# Mutating an antibody Fv against a DUF6894 protein

The target, a DUF6894 domain-containing protein from Phyllobacterium: MPLFRFVFDEGEGLDAITPIAFPDHEAAIDAAHKAAKESLIDAVIEGYDPTTWVVRIYNEPGELLKTIFVSDLLRTKTE

The starting Fv, with heavy (H:) and light (L:) chains each numbered sequentially: VH: QVQLQQSRAELARPGASVKMSCKASGYDSTGSYIQWVKQRPGQALEWIGYIMIIIGITKNNQKFKDKATLTADKSSSTAYMQLSSLTSDDSAVYYCARGLYGRAYWGQGTTLTVSS VL: DIVLTQSPAILSVTPGDSVSLSCRASQSVDNRLHWYQQRSHESPRLLITYTSKLQSGIPSRFSGNGSGTDFTLNINSVETEDFGMYFCQQRHNGVYTFGGGTKLEIK

Predicted starting complex, target first:
Amino acid sequence: MPLFRFVFDEGEGLDAITPIAFPDHEAAIDAAHKAAKESLIDAVIEGYDPTTWVVRIYNEPGELLKTIFVSDLLRTKTE
Amino acid sequence: QVQLQQSRAELARPGASVKMSCKASGYDSTGSYIQWVKQRPGQALEWIGYIMIIIGITKNNQKFKDKATLTADKSSSTAYMQLSSLTSDDSAVYYCARGLYGRAYWGQGTTLTVSS
Amino acid sequence: DIVLTQSPAILSVTPGDSVSLSCRASQSVDNRLHWYQQRSHESPRLLITYTSKLQSGIPSRFSGNGSGTDFTLNINSVETEDFGMYFCQQRHNGVYTFGGGTKLEIK
Repeated sequence: MPLFRFVFDEGEGLDAITPIAFPDHEAAIDAAHKAAKESLIDAVIEGYDPTTWVVRIYNEPGELLKTIFVSDLLRTKTE
Repeated sequence: QVQLQQSRAELARPGASVKMSCKASGYDSTGSYIQWVKQRPGQALEWIGYIMIIIGITKNNQKFKDKATLTADKSSSTAYMQLSSLTSDDSAVYYCARGLYGRAYWGQGTTLTVSS
Repeated sequence: DIVLTQSPAILSVTPGDSVSLSCRASQSVDNRLHWYQQRSHESPRLLITYTSKLQSGIPSRFSGNGSGTDFTLNINSVETEDFGMYFCQQRHNGVYTFGGGTKLEIK
């Protein structure tokens, strides 16, 4: 299975995650959406402001596949 | 409210491995981050790492990369930590906590005693 | 890693006293400094996030202030349930560190 890299940007710096295997880039992008949604839920429950938070996902060569803005999930009601 | 129930105290020999658990339950047990923290008697808290239970994404403190392995079972909302190659320095209370920043929900701790 | 240095290590007070606990960071953490309480034989309890945001269920006698590298936890009129350990904590580049703690003890 191909490897993907997630980078969480919460304004204070970058939290780069050890590469993770997914069947394809669509599965990796779906996982990134789920990660962003869970971070938003935690932020709301705990009273943090996530409006500047993003999750970026890269393929193994380092090409950016998707940038997920956590604030966009607020607009779509995270459905 | 979310509750975190940790597994019972462990007694182990040097060189062995142990696996302890942290089960999340309550109104919303799908919390995205379970943190693991070490505390030796009379000492400060030391961050081990976290896991996002639902998707299995993990982050480890570099100091613990060869010591602690974090896994999860999303169907039971349970996080696991395996400690390998035990030494007396591994004797401590290990806590799990929910959340990325606001560790408002903490488990009761699992005491590990490594006895030569 | 960002080192958090807490002072004093031990603070002895009488119930009713007001106290301030210090946490200094080895480099700026902006306002991303959080405070925990740990009573004897208990799990840590989150008191304050982002320097000054009081958590739900925490008495208003607790407050926090500071910025950059210097932070303070204040307890106005200490009550007997307040004795125990206090830790500061920060997160930078996905790495969490805690201060060494301040023990708040009676007398």

Nothing here was measured: the structures were predicted, and every statement about binding was inferred from them.

1. On this prediction, L:His92 to Tyr, in CDR-L3, would make binding weaker. The histidine had hydrogen-bonded to the backbone of the target's Glu12. The mutant could not be placed on the target with confidence, so the cause remained uncertain.

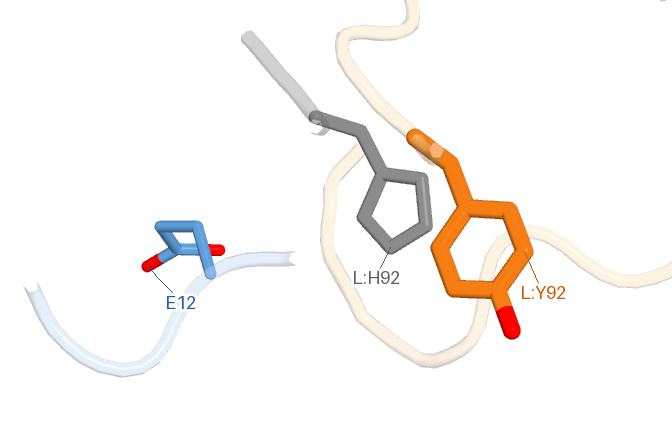
L:His92 to Tyr near Glu12, with the old side chain in gray, the new one in orange and the target in blue. Throughout, dashed lines are the polar contacts of just the one model drawn; the discussion ignores those that don't recur across predictions.

2. H:Tyr27 to Trp, in CDR-H1, produced predicted binding equivalent to the baseline, still the starting design. Tyrosine only grazed the target's Ile45 and tryptophan found no lasting contact, so little seemed to depend on this ring.

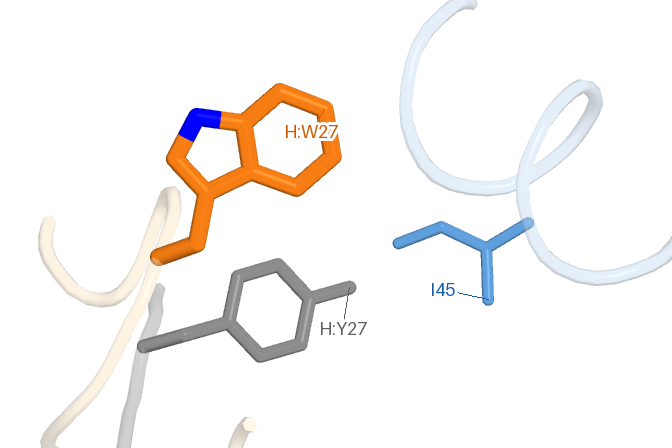
H:Tyr27 to Trp near the target's Ile45.

3. The H:Ile55 to Gln mutant, altered in CDR-H2, was expected to bind on par with the baseline and was set aside. Glutamine still lay against Ala31 on the target's helix and also reached Lys34, suggesting that a polar side chain could fit here.

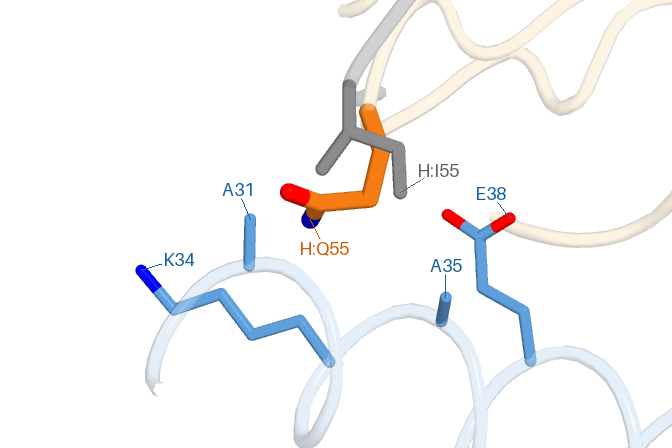
H:Ile55 to Gln beside the target's Ala31, Lys34, Ala35 and Glu38.

4. In the L:Arg32 to His mutant, the modelled hold on the target was stronger, and this became the baseline. Both side chains packed from CDR-L1 against Glu12, in a target loop, and H:Tyr101 now joined in. The shorter histidine may have left room for closer packing.

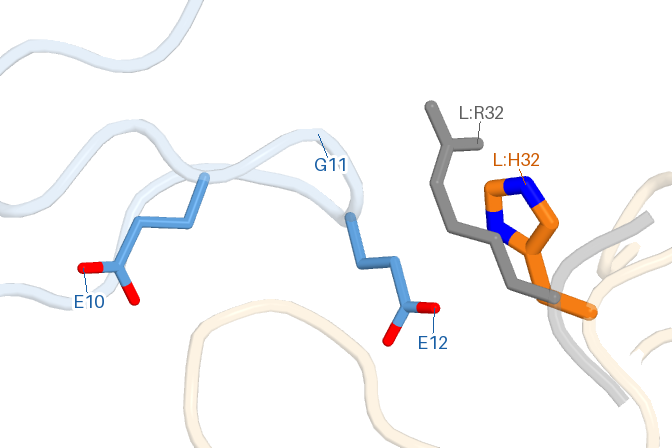
L:Arg32 to His beside the target's Glu10, Gly11 and Glu12.

5. All told, the L:Asn93 to Ser mutant was predicted to bind more weakly. From CDR-L3, asparagine had made a backbone-to-backbone hydrogen bond with the target's Glu12 and another bond to the backbone of Leu14. Serine kept neither, which probably loosened the grip on that loop.

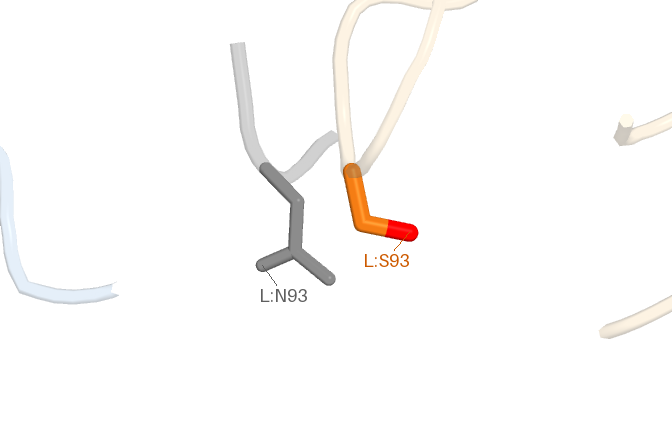
L:Asn93 to Ser, with the old binder laid onto the new pose and no target residue close enough to draw.

6. H:Ile54 to Thr with L:Arg91 to Trp made predicted binding no different, and neither was kept. In CDR-H2, threonine swapped packing on the target's Glu38 for a hydrogen bond. In CDR-L3, tryptophan gave up salt bridges to Glu10, Glu12 and Asp15 and simply packed on Glu12. Gains may have offset losses, but the two mutations could not be separated.

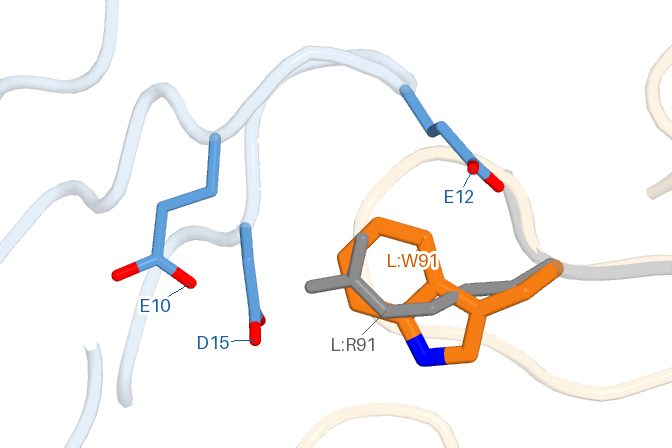
L:Arg91 to Trp beside the target's Glu10, Glu12 and Asp15.

7. On this prediction, H:Tyr101 to His with L:Asn93 to Gly would strengthen binding, and both entered the baseline. In CDR-H3, tyrosine had packed on the target's Glu12, Glu46 and Tyr48. Histidine hydrogen-bonded to Glu10 and Glu46, bonded to Asp42 through its backbone and touched Trp53. Glycine kept the backbone bond with Glu12 but lost the one to Leu14. A small polar ring plausibly suited these acidic surroundings, though neither mutation was tested alone.

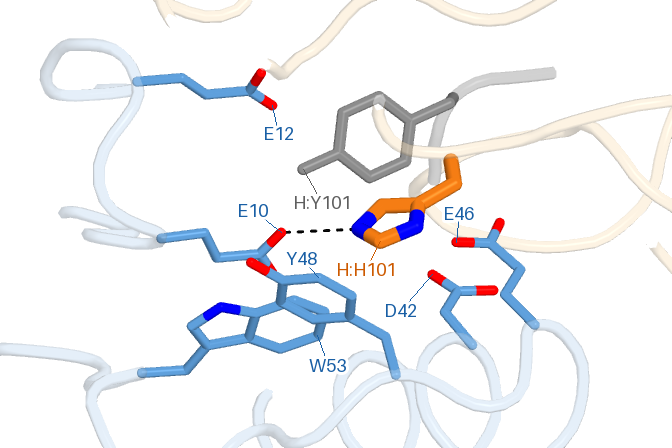
H:Tyr101 to His among the target's Glu10, Glu12, Asp42, Glu46, Tyr48 and Trp53.

8. L:Asn31 to Met with L:Arg91 to Lys produced much looser computed binding than the baseline. The CDR-L1 asparagine had only brushed the target's Tyr48, and methionine held on to nothing. Of arginine's three salt bridges, lysine kept just the one to Glu10, and the pose shifted. A single amine may span clustered acids less well than arginine's broad guanidinium group, although the methionine could share the blame.

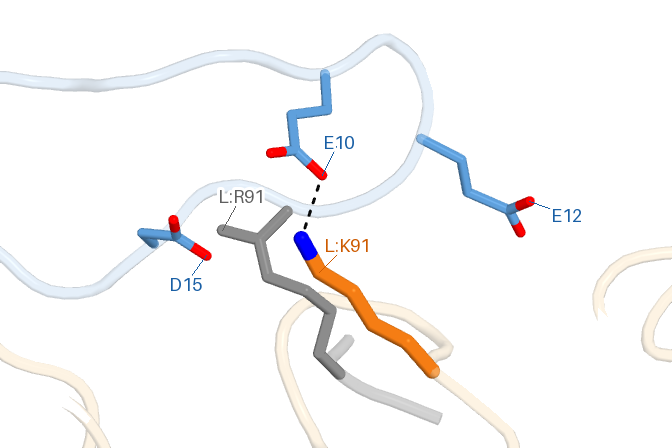
L:Arg91 to Lys beside the target's Glu10, Glu12 and Asp15.

9. The mutant combining H:His101 to Phe and L:Gly94 to Asp was expected to bind far more weakly. The pose moved, and phenylalanine lay against target residues including Phe8, Trp53 and Val55, without histidine's hydrogen bonds. The CDR-L3 aspartate made only glancing contact with Thr18 and Pro19. Either the lost bonds or the extra negative charge near an acidic surface could have been responsible.

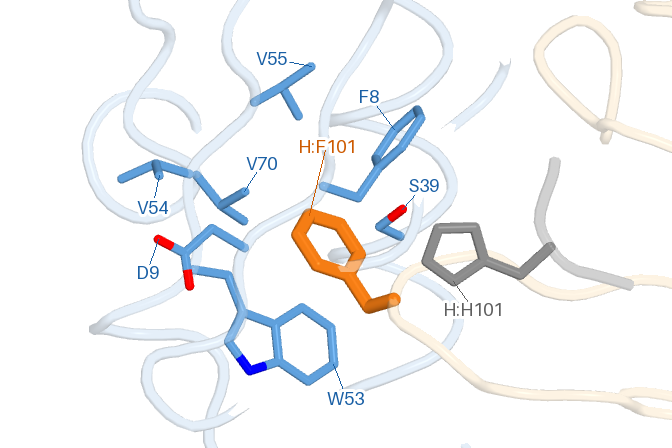
H:His101 to Phe near the target's Phe8, Trp53 and Val55, with the old binder laid onto the new pose.

10. In the H:Ile57 to Pro mutant, the predicted hold was essentially unchanged, so isoleucine stayed. This CDR-H2 residue had covered the target's hydrophobic Phe6, Ile17 and Ile20. Proline, also nonpolar, kept the last two, and new packing by H:Tyr33 and H:Tyr50 may have made up the difference.

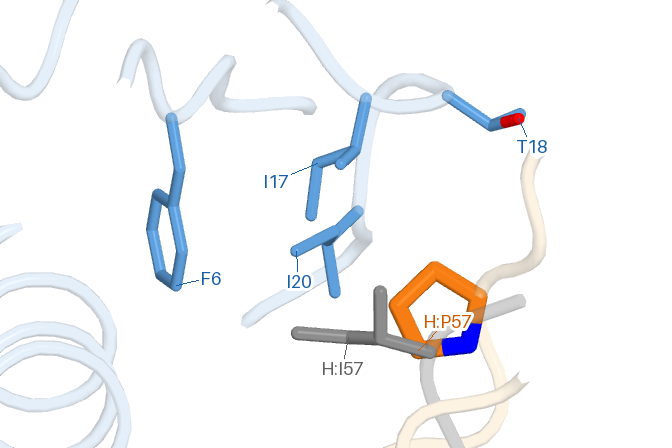
H:Ile57 to Pro beside the target's Phe6, Ile17 and Ile20.

11. All told, the L:His92 to Arg mutant was predicted to bind much more weakly. Histidine had packed on the target's Glu12 and bonded to its backbone. As with tyrosine, no reliable pose emerged. Both replacements are longer than histidine and may have fitted poorly, but there were no trustworthy contacts to confirm it.

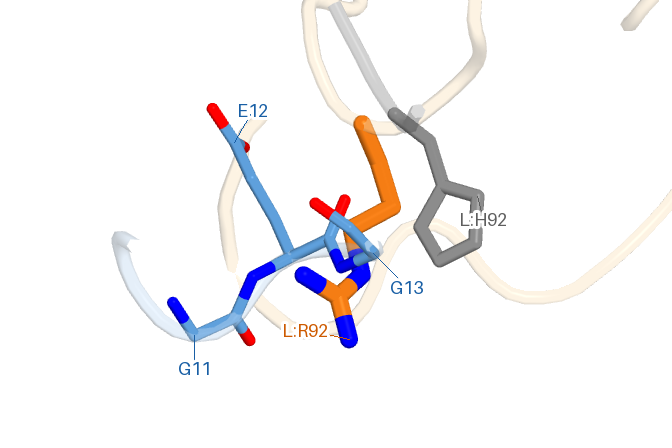
L:His92 to Arg near the target's Gly11, Glu12 and Gly13, with the mutant laid onto the earlier pose.

12. H:Tyr33 to Arg, in CDR-H1, made modelled binding stronger and was carried forward. Tyrosine had packed on the target's Glu38. In a shifted pose, arginine formed salt bridges to Glu10 and Asp42, plus a bond from its backbone to Asp42. Its positive charge probably helped by linking acids on the target's loop and helix.

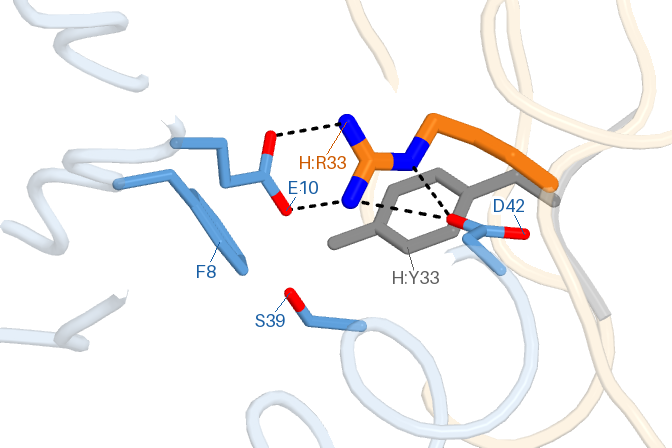
H:Tyr33 to Arg near the target's Phe8, Glu10, Ser39 and Asp42, with the old binder laid onto the new pose.

13. On this prediction, H:Met52 to Tyr would weaken binding sharply. From CDR-H2, methionine had packed on the target's Phe8, Ala35 and Glu38. Tyrosine lost Glu38, and the backbones of H:Ile53 and H:Ile54 lost their bonds to it too. The rigid ring may have kept the loop from settling against the helix.

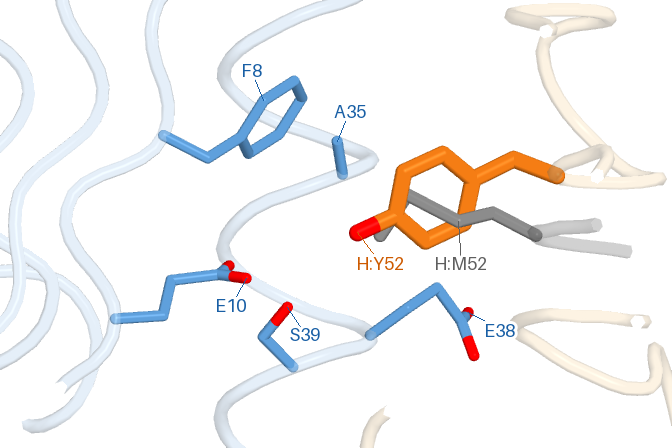
H:Met52 to Tyr beside the target's Phe8, Ala35 and Glu38.

14. L:Arg91 to Tyr produced far looser predicted binding than the baseline. Tyrosine still packed on the target's Glu12 but could not replace the salt bridges to Glu10 and Glu12, and H:Arg33 let go of Asp42. Lost charge was probably only part of the story, since tryptophan had been tolerated in an earlier background alongside another mutation.

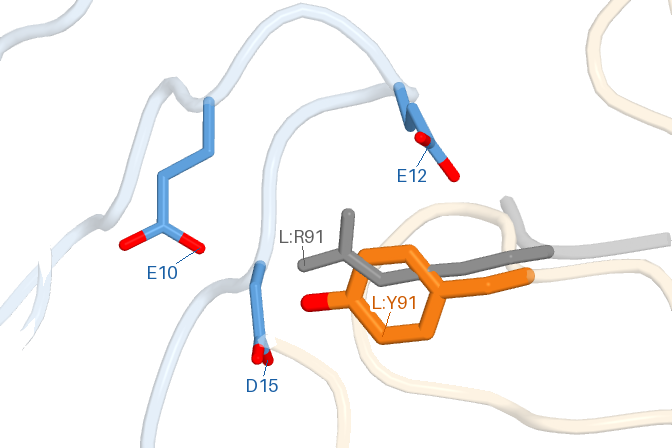
L:Arg91 to Tyr beside the target's Glu10, Glu12 and Asp15.

15. The H:Thr58 to Leu mutant was expected to bind much more weakly than the baseline. The CDR-H2 threonine had only skimmed the target's Ile17. Leucine gained a backbone bond with Asp15, but the pose shifted and both H:Met52 and H:Ile53 lost contacts with Glu38. Threonine may have mattered mainly for the loop's shape.

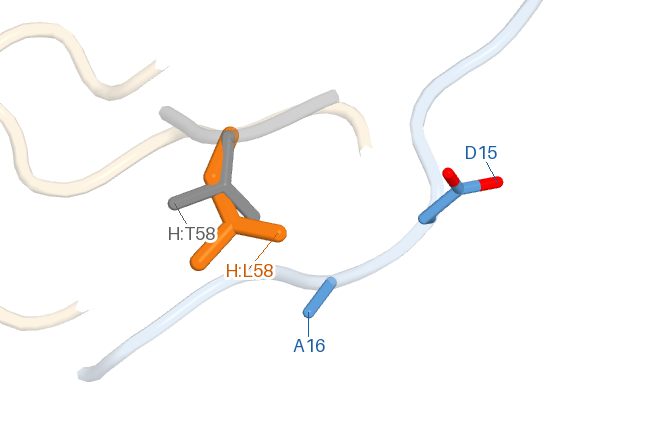
H:Thr58 to Leu near the target's Asp15 and Ala16, with the old binder laid onto the new pose.

16. In the mutant with H:Met52 to Asp and L:Arg91 to Ala, the computed hold was far weaker. Aspartate abandoned methionine's packing and put a negative charge beside the target's Glu38, while alanine lost both salt bridges and hardly reached Glu12. Each change looked unfavorable, though their shares were unknown.

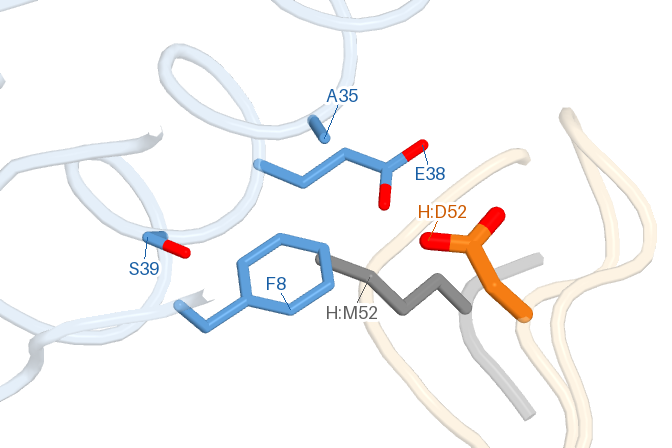
H:Met52 to Asp beside the target's Phe8, Ala35 and Glu38.

17. All told, the mutant with H:Ser32 to Ala and L:Gly93 to Ala was predicted to bind more weakly. In CDR-H1, serine's packing on the target's Ile41 gave way to a faint touch on Glu38. L:Ala93 kept the backbone bond with Glu12. H:Leu100 and H:His101 also lost contacts, for reasons that could not be traced to either mutation.

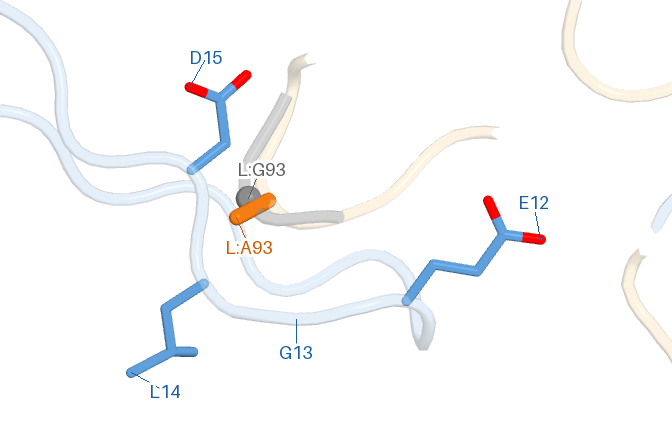
L:Gly93 to Ala beside the target's Glu12, Gly13, Leu14 and Asp15.

18. H:Gly99 to Lys, in CDR-H3, made predicted binding much weaker. Like glycine, lysine only grazed the target's Asp42 and Glu46, forming no salt bridge, and the Fv took up a different pose. The loop may have needed glycine's small size or flexibility.

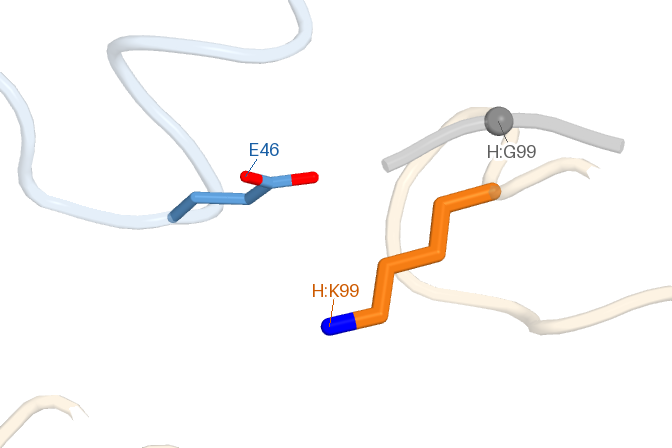
H:Gly99 to Lys near the target's Glu46, with the old binder laid onto the new pose.

The best design was mutant 12, carrying H:Tyr33 to Arg, H:Tyr101 to His, L:Arg32 to His and L:Asn93 to Gly. It was predicted to bind far better than the start, with a confidently modelled interface.

Its sequence: VH: QVQLQQSRAELARPGASVKMSCKASGYDSTGSRIQWVKQRPGQALEWIGYIMIIIGITKNNQKFKDKATLTADKSSSTAYMQLSSLTSDDSAVYYCARGLHGRAYWGQGTTLTVSS VL: DIVLTQSPAILSVTPGDSVSLSCRASQSVDNHLHWYQQRSHESPRLLITYTSKLQSGIPSRFSGNGSGTDFTLNINSVETEDFGMYFCQQRHGGVYTFGGGTKLEIK

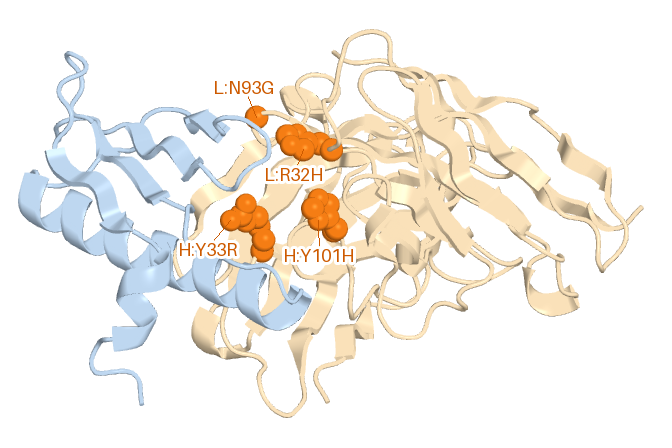
The final complex, with the target in pale blue, the binder in pale orange and the mutated side chains as orange spheres.

For this target, the predictions favor well-placed positive and hydrogen-bonding groups facing its acids. Arginines at H:33 and L:91 bridge Glu10, Glu12 and Asp42, while H:Lys59 pairs with Asp15. Histidines suit L:32, L:92 and H:101, around the Glu12 loop, and L:Gly93 bonds to that loop through its backbone.

They also favor nonpolar cover from CDR-H2: flexible H:Met52 on Phe8 and Ala35, and isoleucine or proline at H:57 on Ile17 and Ile20. In CDR-H3, H:Leu100 packs on Tyr48 and Trp53. Backbone bonds from CDR-H2 to Glu38 and from CDR-H3 to Glu46 complete the interface.

The changes to avoid, on these predictions, are a bulky ring or an acid at H:52, longer side chains at L:92, and giving up L:Arg91. H:Thr58 and H:Gly99 are best left alone despite their faint contacts. Positive charge is not enough in itself, as arginine at L:92 and lysine at H:99 both fared badly.